The target was an FAD synthetase from an unclassified member of the Parcubacteria group, and the sequence used may represent one domain of the enzyme. Its binding site spanned parts of several helices, a strand and loops bearing several arginines.

Target sequence: MISRPPNKVTVQRQPYQTHVVAAGVFDGLHDGHRYYLRAAKRLGDVLTVIVARGQTVQVIKNKTPRYSEKQRRAAVARFPDVDYAVLGNRLSAARPEHRFALLLQLKPDVICLGYDQPVKTPALRRFLNTHGLRTTRIVRARKAPIDKKP

The starting binder was a helical miniprotein of 85 residues: MNREIFREHLQELVELFEKGMEQGMNPEKYENKIVEKLDAFLAKQGISYELAERDIDALEDILDNIDDPEEQLEKMKELFDEMLQ

Predicted structure:
């Protein structure tokens, strides 16, 4: 019998810990990404980063990332501020909600959006409310200032 | 669900993987196709969301967590045999 571990990292946190979720493509890490992830970690105790699948980027942004999704996830996982890095769900025409299954399973206390992510906050709020995540806070990170480079 | 039709579908997925490997295709491309086809097939069969999610997650685990394509193929075939039981 073949036992399969879950394909997503099982995020563990205590009820008193604030769980932050950040997301992105992270195609070639740079100081802006480091600033974003550090800002996200400061919002809570456990930071999980959802790394977009190549399929998702191709379909939604009409771009092929330079690095594979496995490479991008591995690079994000190496940041000291990142507790877990996971691949997002694939898009499914047959089951459109599959794309969000991981986010709903993670049950974040805070979702930290990147400064340039094209997520409409009112729509995300309605989605979260509909799926039992009414207390999840949505925070948009600021763009890294040029003069903050070391 | 008709087991023979399911078996034929799963064999088609194995052949897609093998062809992608032999042709040196971008692994993400043929992996995504295989997942998409299995997902669509299970949805057509009226399989509950939870049961389909289990099978899709198991396939994604193999593809995500194994780097060697020969090992991926072996594990995928083992998973498909289990699905047919």
């Amino acid at each position: 019998m073949i036992s399969r571990p879950p394909n997503k990292v099982t995020v563990q946190r205590q009820p008193y810990q604030t769980h932050v979720v950040a997301a992105g493509v992270f195609d070639g890490l740079h100081d802006g990404h480091r600033y974003y992830l550090r800002a996200a970690k400061r919002l809570g105790d456990v930071l999980t980063v959802i790394v977009a699948r190549g399929q998702t980027v191709q379909v939604i942004k009409n771009k092929t990332p330079r690095y594979s999704e496995k490479q991008r996830r591995a690079a994000v996982a190496r940041f000291p501020d990142v507790d877990y890095a996971v691949l997002g769900n694939r898009l499914s025409a047959a089951r459109p909600e599959h794309r969000f299954a991981l986010l709903l399973q993670l049950k974040p206390d805070v979702i930290c959006l990147g400064y340039d992510q094209p997520v409409k906050t009112p729509a995300l709020r309605r989605f979260l409310n509909t799926h039992g995540l009414r207390t999840t806070r949505i925070v948009r990170a600021r763009k890294a200032p040029i003069d903050k480079k070391p | 669900m008709n087991r023979e039709i399911f078996r034929e579908h799963l064999q088609e997925l194995v052949e897609l993987f093998e062809k992608g490997m032999e042709q040196g295709m971008n692994p993400e491309k043929y992996e995504n196709k295989i997942v998409e086809k299995l997902d669509a097939f299970l949805a057509k069969q009226g399989i509950s969301y939870e049961l389909a999610e289990r099978d899709i997650d198991a396939l994604e685990d193999i593809l995500d967590n194994i780097d060697d394509p020969e090992e991926q193929l072996e594990k995928m075939k083992e998973l498909f045999d289990e699905m047919l039981q």

All structures were computed, and changes in binding were judged from those models rather than measured by experiment. Each mutant was made from the working design, the best sequence up to that point, and compared with it. Substitutions always refer to the binder.

The substitution D61N was predicted to boost binding. On helix 3, the aspartate had rested against target P6 and N7, whereas the asparagine hydrogen-bonded to the backbone of P6 and lay against target K8. An amide can donate a hydrogen bond to a backbone carbonyl, as a charged carboxylate cannot, which probably explained the gain. D61N entered the working design.

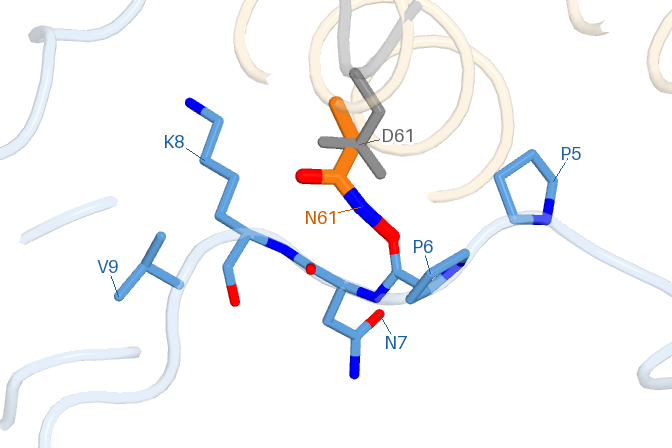
D61N near target P6, N7 and K8, with the old side chain in gray, the new one in orange and target residues in blue. Here and below, any dashes link polar atoms that lie close in one sampled model; the text goes by what most predictions agree on, which may be fewer bonds.

Y49H + D64V was expected to reduce affinity sharply. Both positions lay on helix 3, where Y49 had packed against target R95, and D64 had formed a salt bridge with target R53 and touched L87. Histidine offers a smaller ring and valine has no charge to pair with arginine, so either could have been costly. The mutant could not be placed reliably on the target and was discarded.

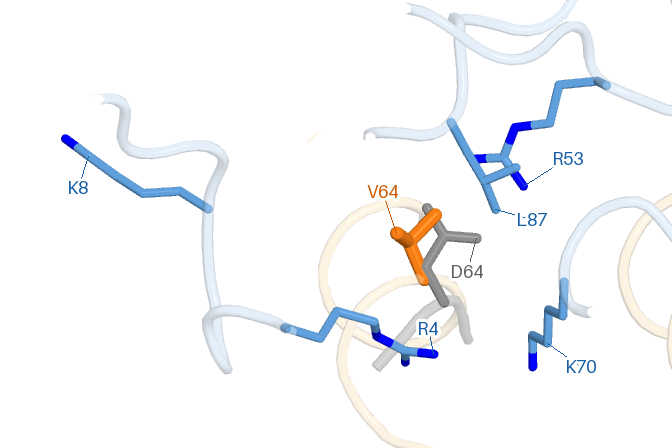
D64V with target K8, R53, K70 and L87.

For E28Q + L79I, the prediction was greatly diminished binding, and the complex had no dependable model. E28, on helix 2, had lain against target S68 and E69 and hydrogen-bonded to the E69 backbone, while L79, on helix 4, only grazed target R4. Removing a negative charge beside E69 might have seemed helpful, but a carboxylate may have been the better acceptor for the backbone bond. Altered packing at position 79 could also have contributed. Neither substitution was kept.

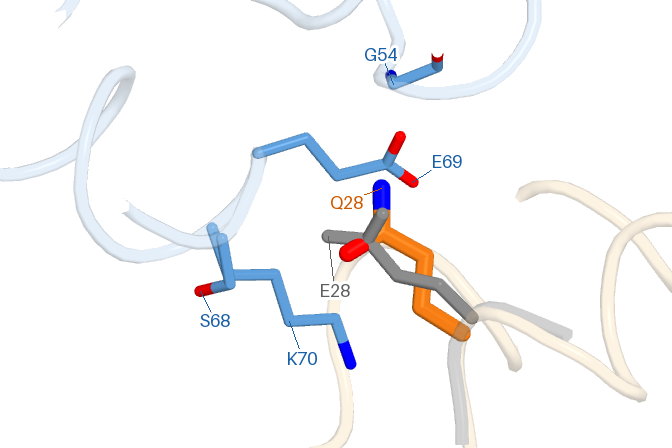
E28Q, laid onto the earlier design's pose, beside target S68, E69 and K70.

The mutant V35R + D64E was expected to reduce affinity severely. V35, on helix 2, had packed against target R90, so an arginine there risked repulsion. Glutamate preserved the charge of D64 but lengthened the side chain that paired with target R53. With no trustworthy arrangement of the complex, these explanations remained conjectural, and the working design stood.

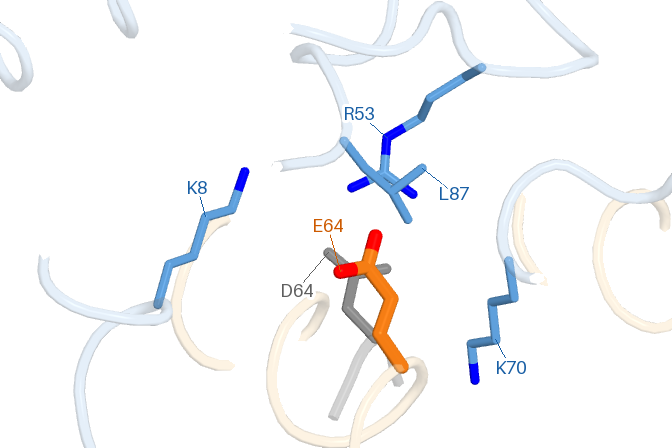
D64E, superimposed on the earlier design's pose, with target K8, R53, K70 and L87.

N32D + V35F, both on helix 2, was expected to enhance affinity. The hydrogen bond from N32 to target R90 became a salt bridge, although the new aspartate also sat near the like charge of target E69. Where valine had touched R90, phenylalanine reached target L91 and H98 as well. Binder E60 also gained a salt bridge with target R53 and a hydrogen bond to the R90 backbone. An acid and an aromatic ring plausibly suited both the charged tip and the nonpolar stem of R90, though their shares could not be separated. Both were carried forward.

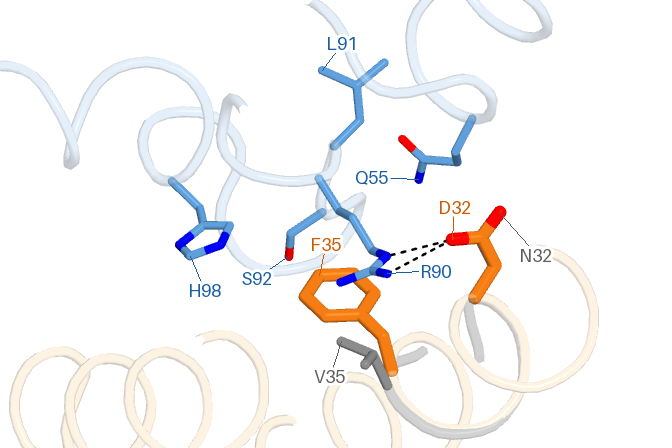
N32D + V35F with target Q55, R90, L91, S92 and H98.

A large drop in predicted binding followed D32E + L63A, and the binder's placement became uncertain. The longer glutamate may have been poorly positioned for the salt bridge that D32 had made with target R90. L63, on helix 3, had bonded to target K70 through its backbone, which alanine retains, so any harm there more likely came from lost side-chain bulk. The pair was rejected.

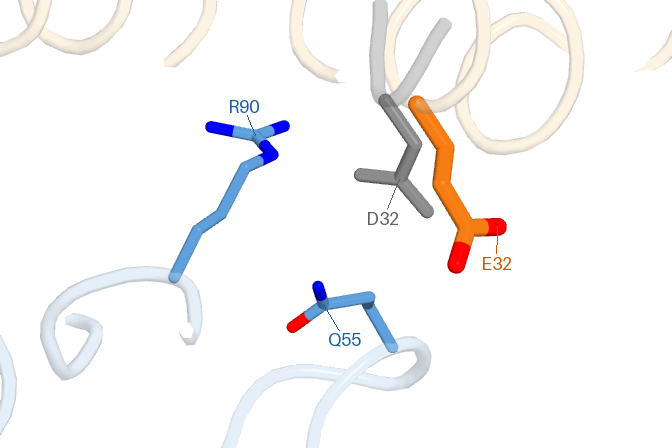
D32E beside target Q55 and R90.

I56Q + D57H, at adjacent positions on helix 3, was predicted to diminish binding. Glutamine lay against target R95 as isoleucine had, but histidine gave up the aspartate's hydrogen bond to target Q105 and merely brushed N89, H98 and Q105. A salt bridge between binder D64 and target K8 also disappeared. Losing these polar contacts offered a likely explanation, and the mutant was set aside.

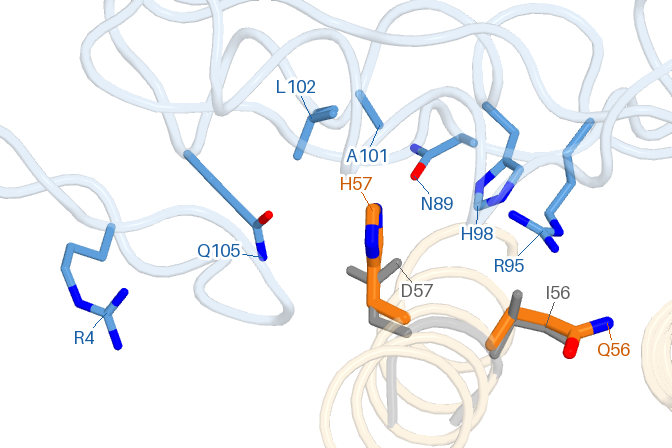
I56Q + D57H with target N89, R95, H98 and Q105.

With R54Q, the expected affinity was essentially unchanged. The arginine, on helix 3, had only skimmed target M1 and I2, and the glutamine made similarly faint contact with target R4. The position appeared peripheral, and the arginine was retained.

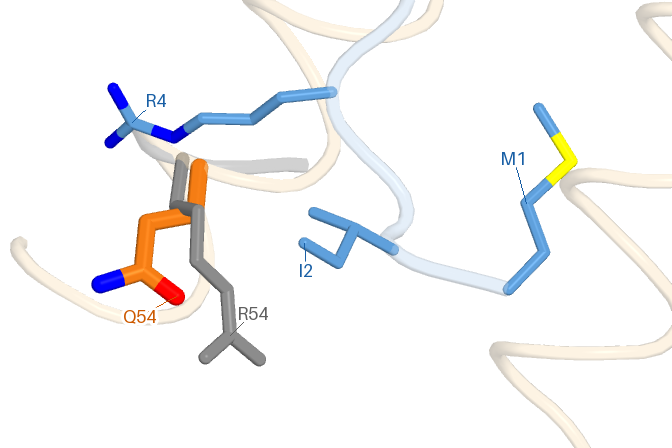
R54Q near target M1, I2 and R4.

The double mutant D39W + L63W was predicted to boost binding. On helix 2, D39 had hydrogen-bonded to target S92 and formed a salt bridge with R95; tryptophan instead packed against S92, R95 and H98. W63 kept the backbone bond to target K70 and added contact with R90. Elsewhere, binder I47 gained a backbone hydrogen bond to R95, while binder E53 lost its bonds to R95 and H98. Broad rings can lie along arginine and histidine side chains, and this packing apparently outweighed the lost polar contacts. The two tryptophans joined the working design together.

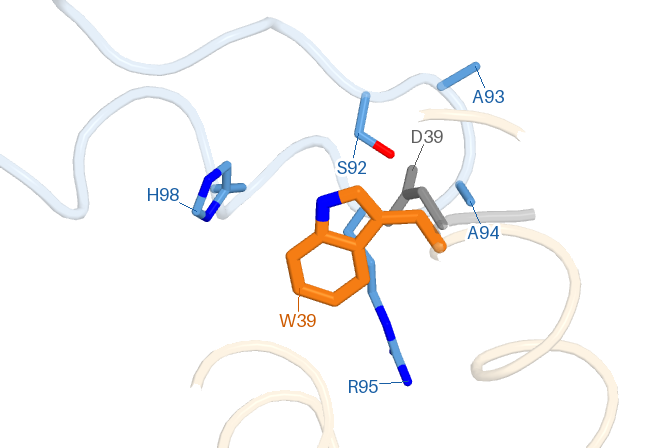
D39W with target S92, A93, A94, R95 and H98.

Q23K + W39S was expected to reduce affinity. Position 23, on helix 1, made no lasting target contact as either residue. Serine at 39 scarcely reached target S92, A94 and R95, leaving little of the tryptophan's packing. Binder E53 recovered its bonds to R95 and H98, but binder Y49 lost its contacts with H98. The comparison suggested that the large ring mattered, although it was not changed alone. Neither substitution was adopted.

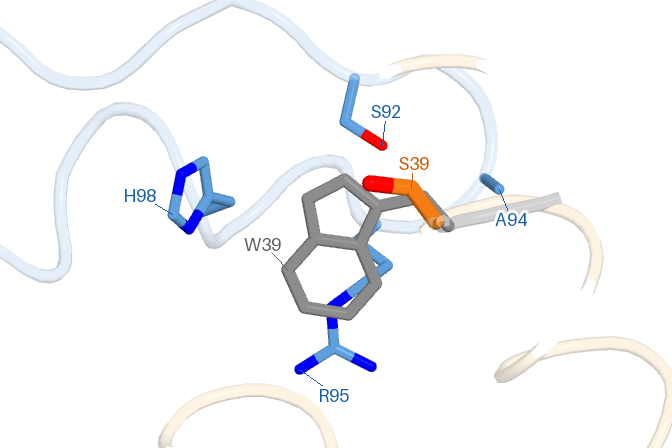
W39S with target S92, A94, R95 and H98.

Predicted binding diminished with E53N + D64E. Binder position 53, on helix 3, had only marginal contact with target H98 before and after. E64 kept the salt bridge to target R53 and no longer sat close to target E69, but binder D67 lost its salt bridge to target K70. The longer acid may have shifted the neighboring loop. Both mutants containing D64E had thus fared worse, though each carried a second substitution, and the aspartate stayed.

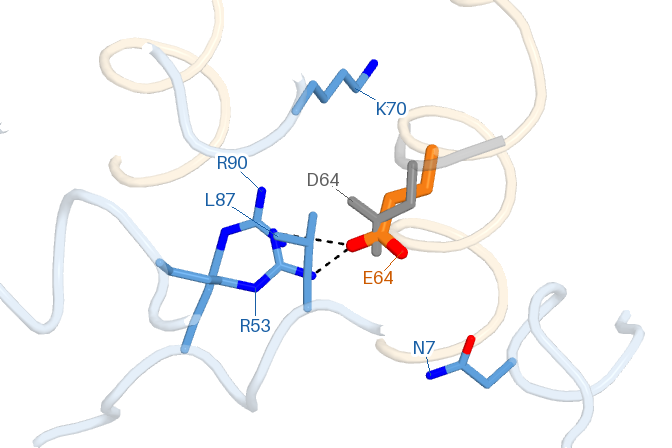
D64E among target R53, K70, L87 and R90.

The single substitution A43K was expected to reduce affinity. Alanine, on helix 2, had lightly touched target A94 and R95, whereas lysine packed against both and hydrogen-bonded to the A94 backbone. The added contacts did not account for the decline, but a positive charge near R95 may have outweighed them. Alanine was kept.

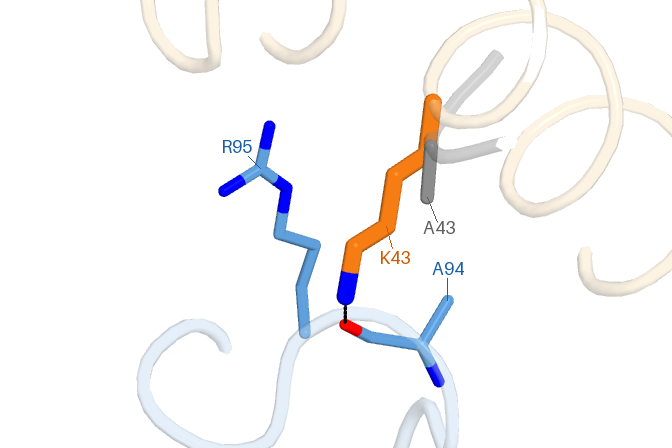
A43K beside target A94 and R95.

E70D left predicted binding about the same. This binder position, on helix 4, had no persistent contact with the target as either acid, so shortening it presumably mattered little. The substitution was not retained.

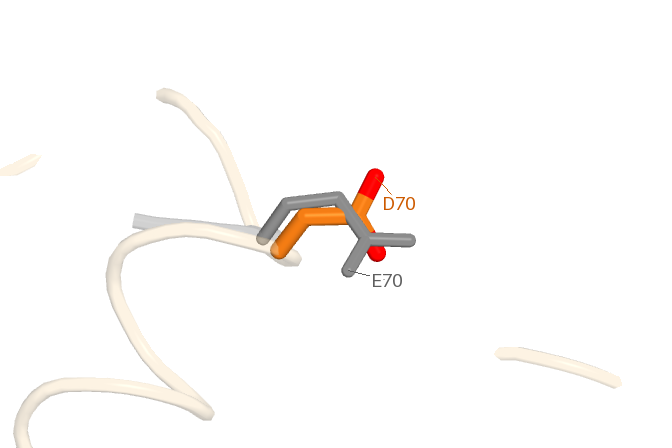
E70D, with no target residue close enough to be drawn.

For I47E, no appreciable change in affinity was expected. Both residues, in the loop between helices 2 and 3, hydrogen-bonded to target R95 through their backbone. Such a bond can survive a very different side chain, which probably explained the tolerance. The working design kept isoleucine.

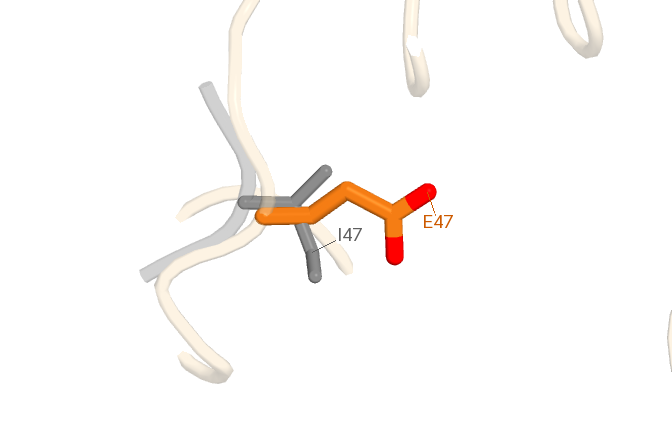
I47E, with no target residue near enough to appear.

E28K + E36R, which reversed two charges on helix 2, was predicted to diminish binding greatly. E28 had hydrogen-bonded to the backbone of target E69, and E36 to target S92 and the backbone of A93 and A94. Lysine and arginine side chains cannot accept hydrogen bonds from backbone amides, and they added positive charge opposite an arginine-rich surface. Any attraction between K28 and E69 apparently failed to compensate. The mutant yielded no reliable complex and was discarded.

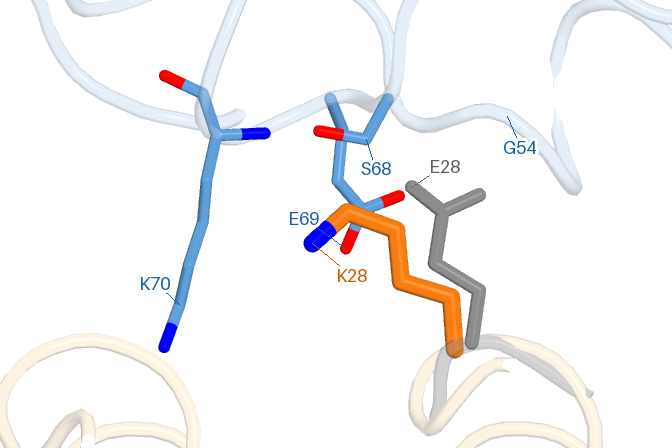
E28K, laid onto the earlier design's pose, near target S68, E69 and K70.

A40V + I56A was expected to reduce affinity. Position 40, on helix 2, just grazed target A94 as either residue. I56 by then had no stable target contact, and alanine only brushed target H98. Binder F35 lost contact with target S92, while binder E60 gained contacts with target R90. These small shifts did not clearly explain the result, and the pair was rejected.

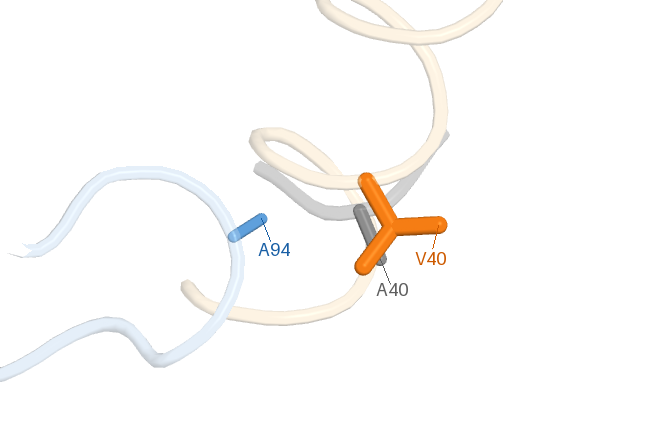
A40V beside target A94.

The best design overall therefore carried N32D + V35F + D39W + D61N + L63W. It was predicted to bind far better than the starting sequence, with a confidently modelled interface.

Final sequence: MNREIFREHLQELVELFEKGMEQGMNPEKYEDKIFEKLWAFLAKQGISYELAERDIDALENIWDNIDDPEEQLEKMKELFDEMLQ

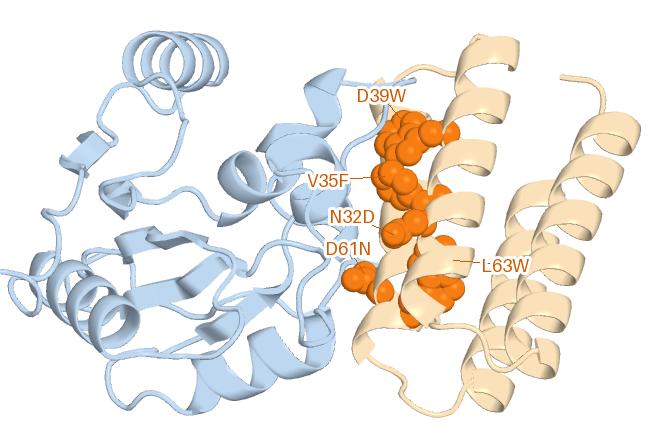
The final complex, with the target in pale blue, the binder in pale orange and side chains that differ from the start as orange spheres.

The predictions favored a binder that met this target's basic side chains with both acids and aromatic rings. Binder E31, D32 and E60 paired with target R90, E60 and D64 with target R53, and D67 with target K70. Binder F35 and W63 packed against R90, while W39 and Y49 covered target R95 and H98. Glutamates at binder positions 28 and 36 bonded to the target backbone, and an amide was preferred to an acid at 61.

The models argued against new positive charge facing the site, as at binder positions 35, 36 and 43, against lengthening the aspartates at 32 and 64, and against shrinking the side chains at 39, 49 and 63. Most of this evidence came from paired substitutions, so individual contributions remained inferences. Binder positions 47, 54 and 70 tolerated the replacements tried, with no predicted gain.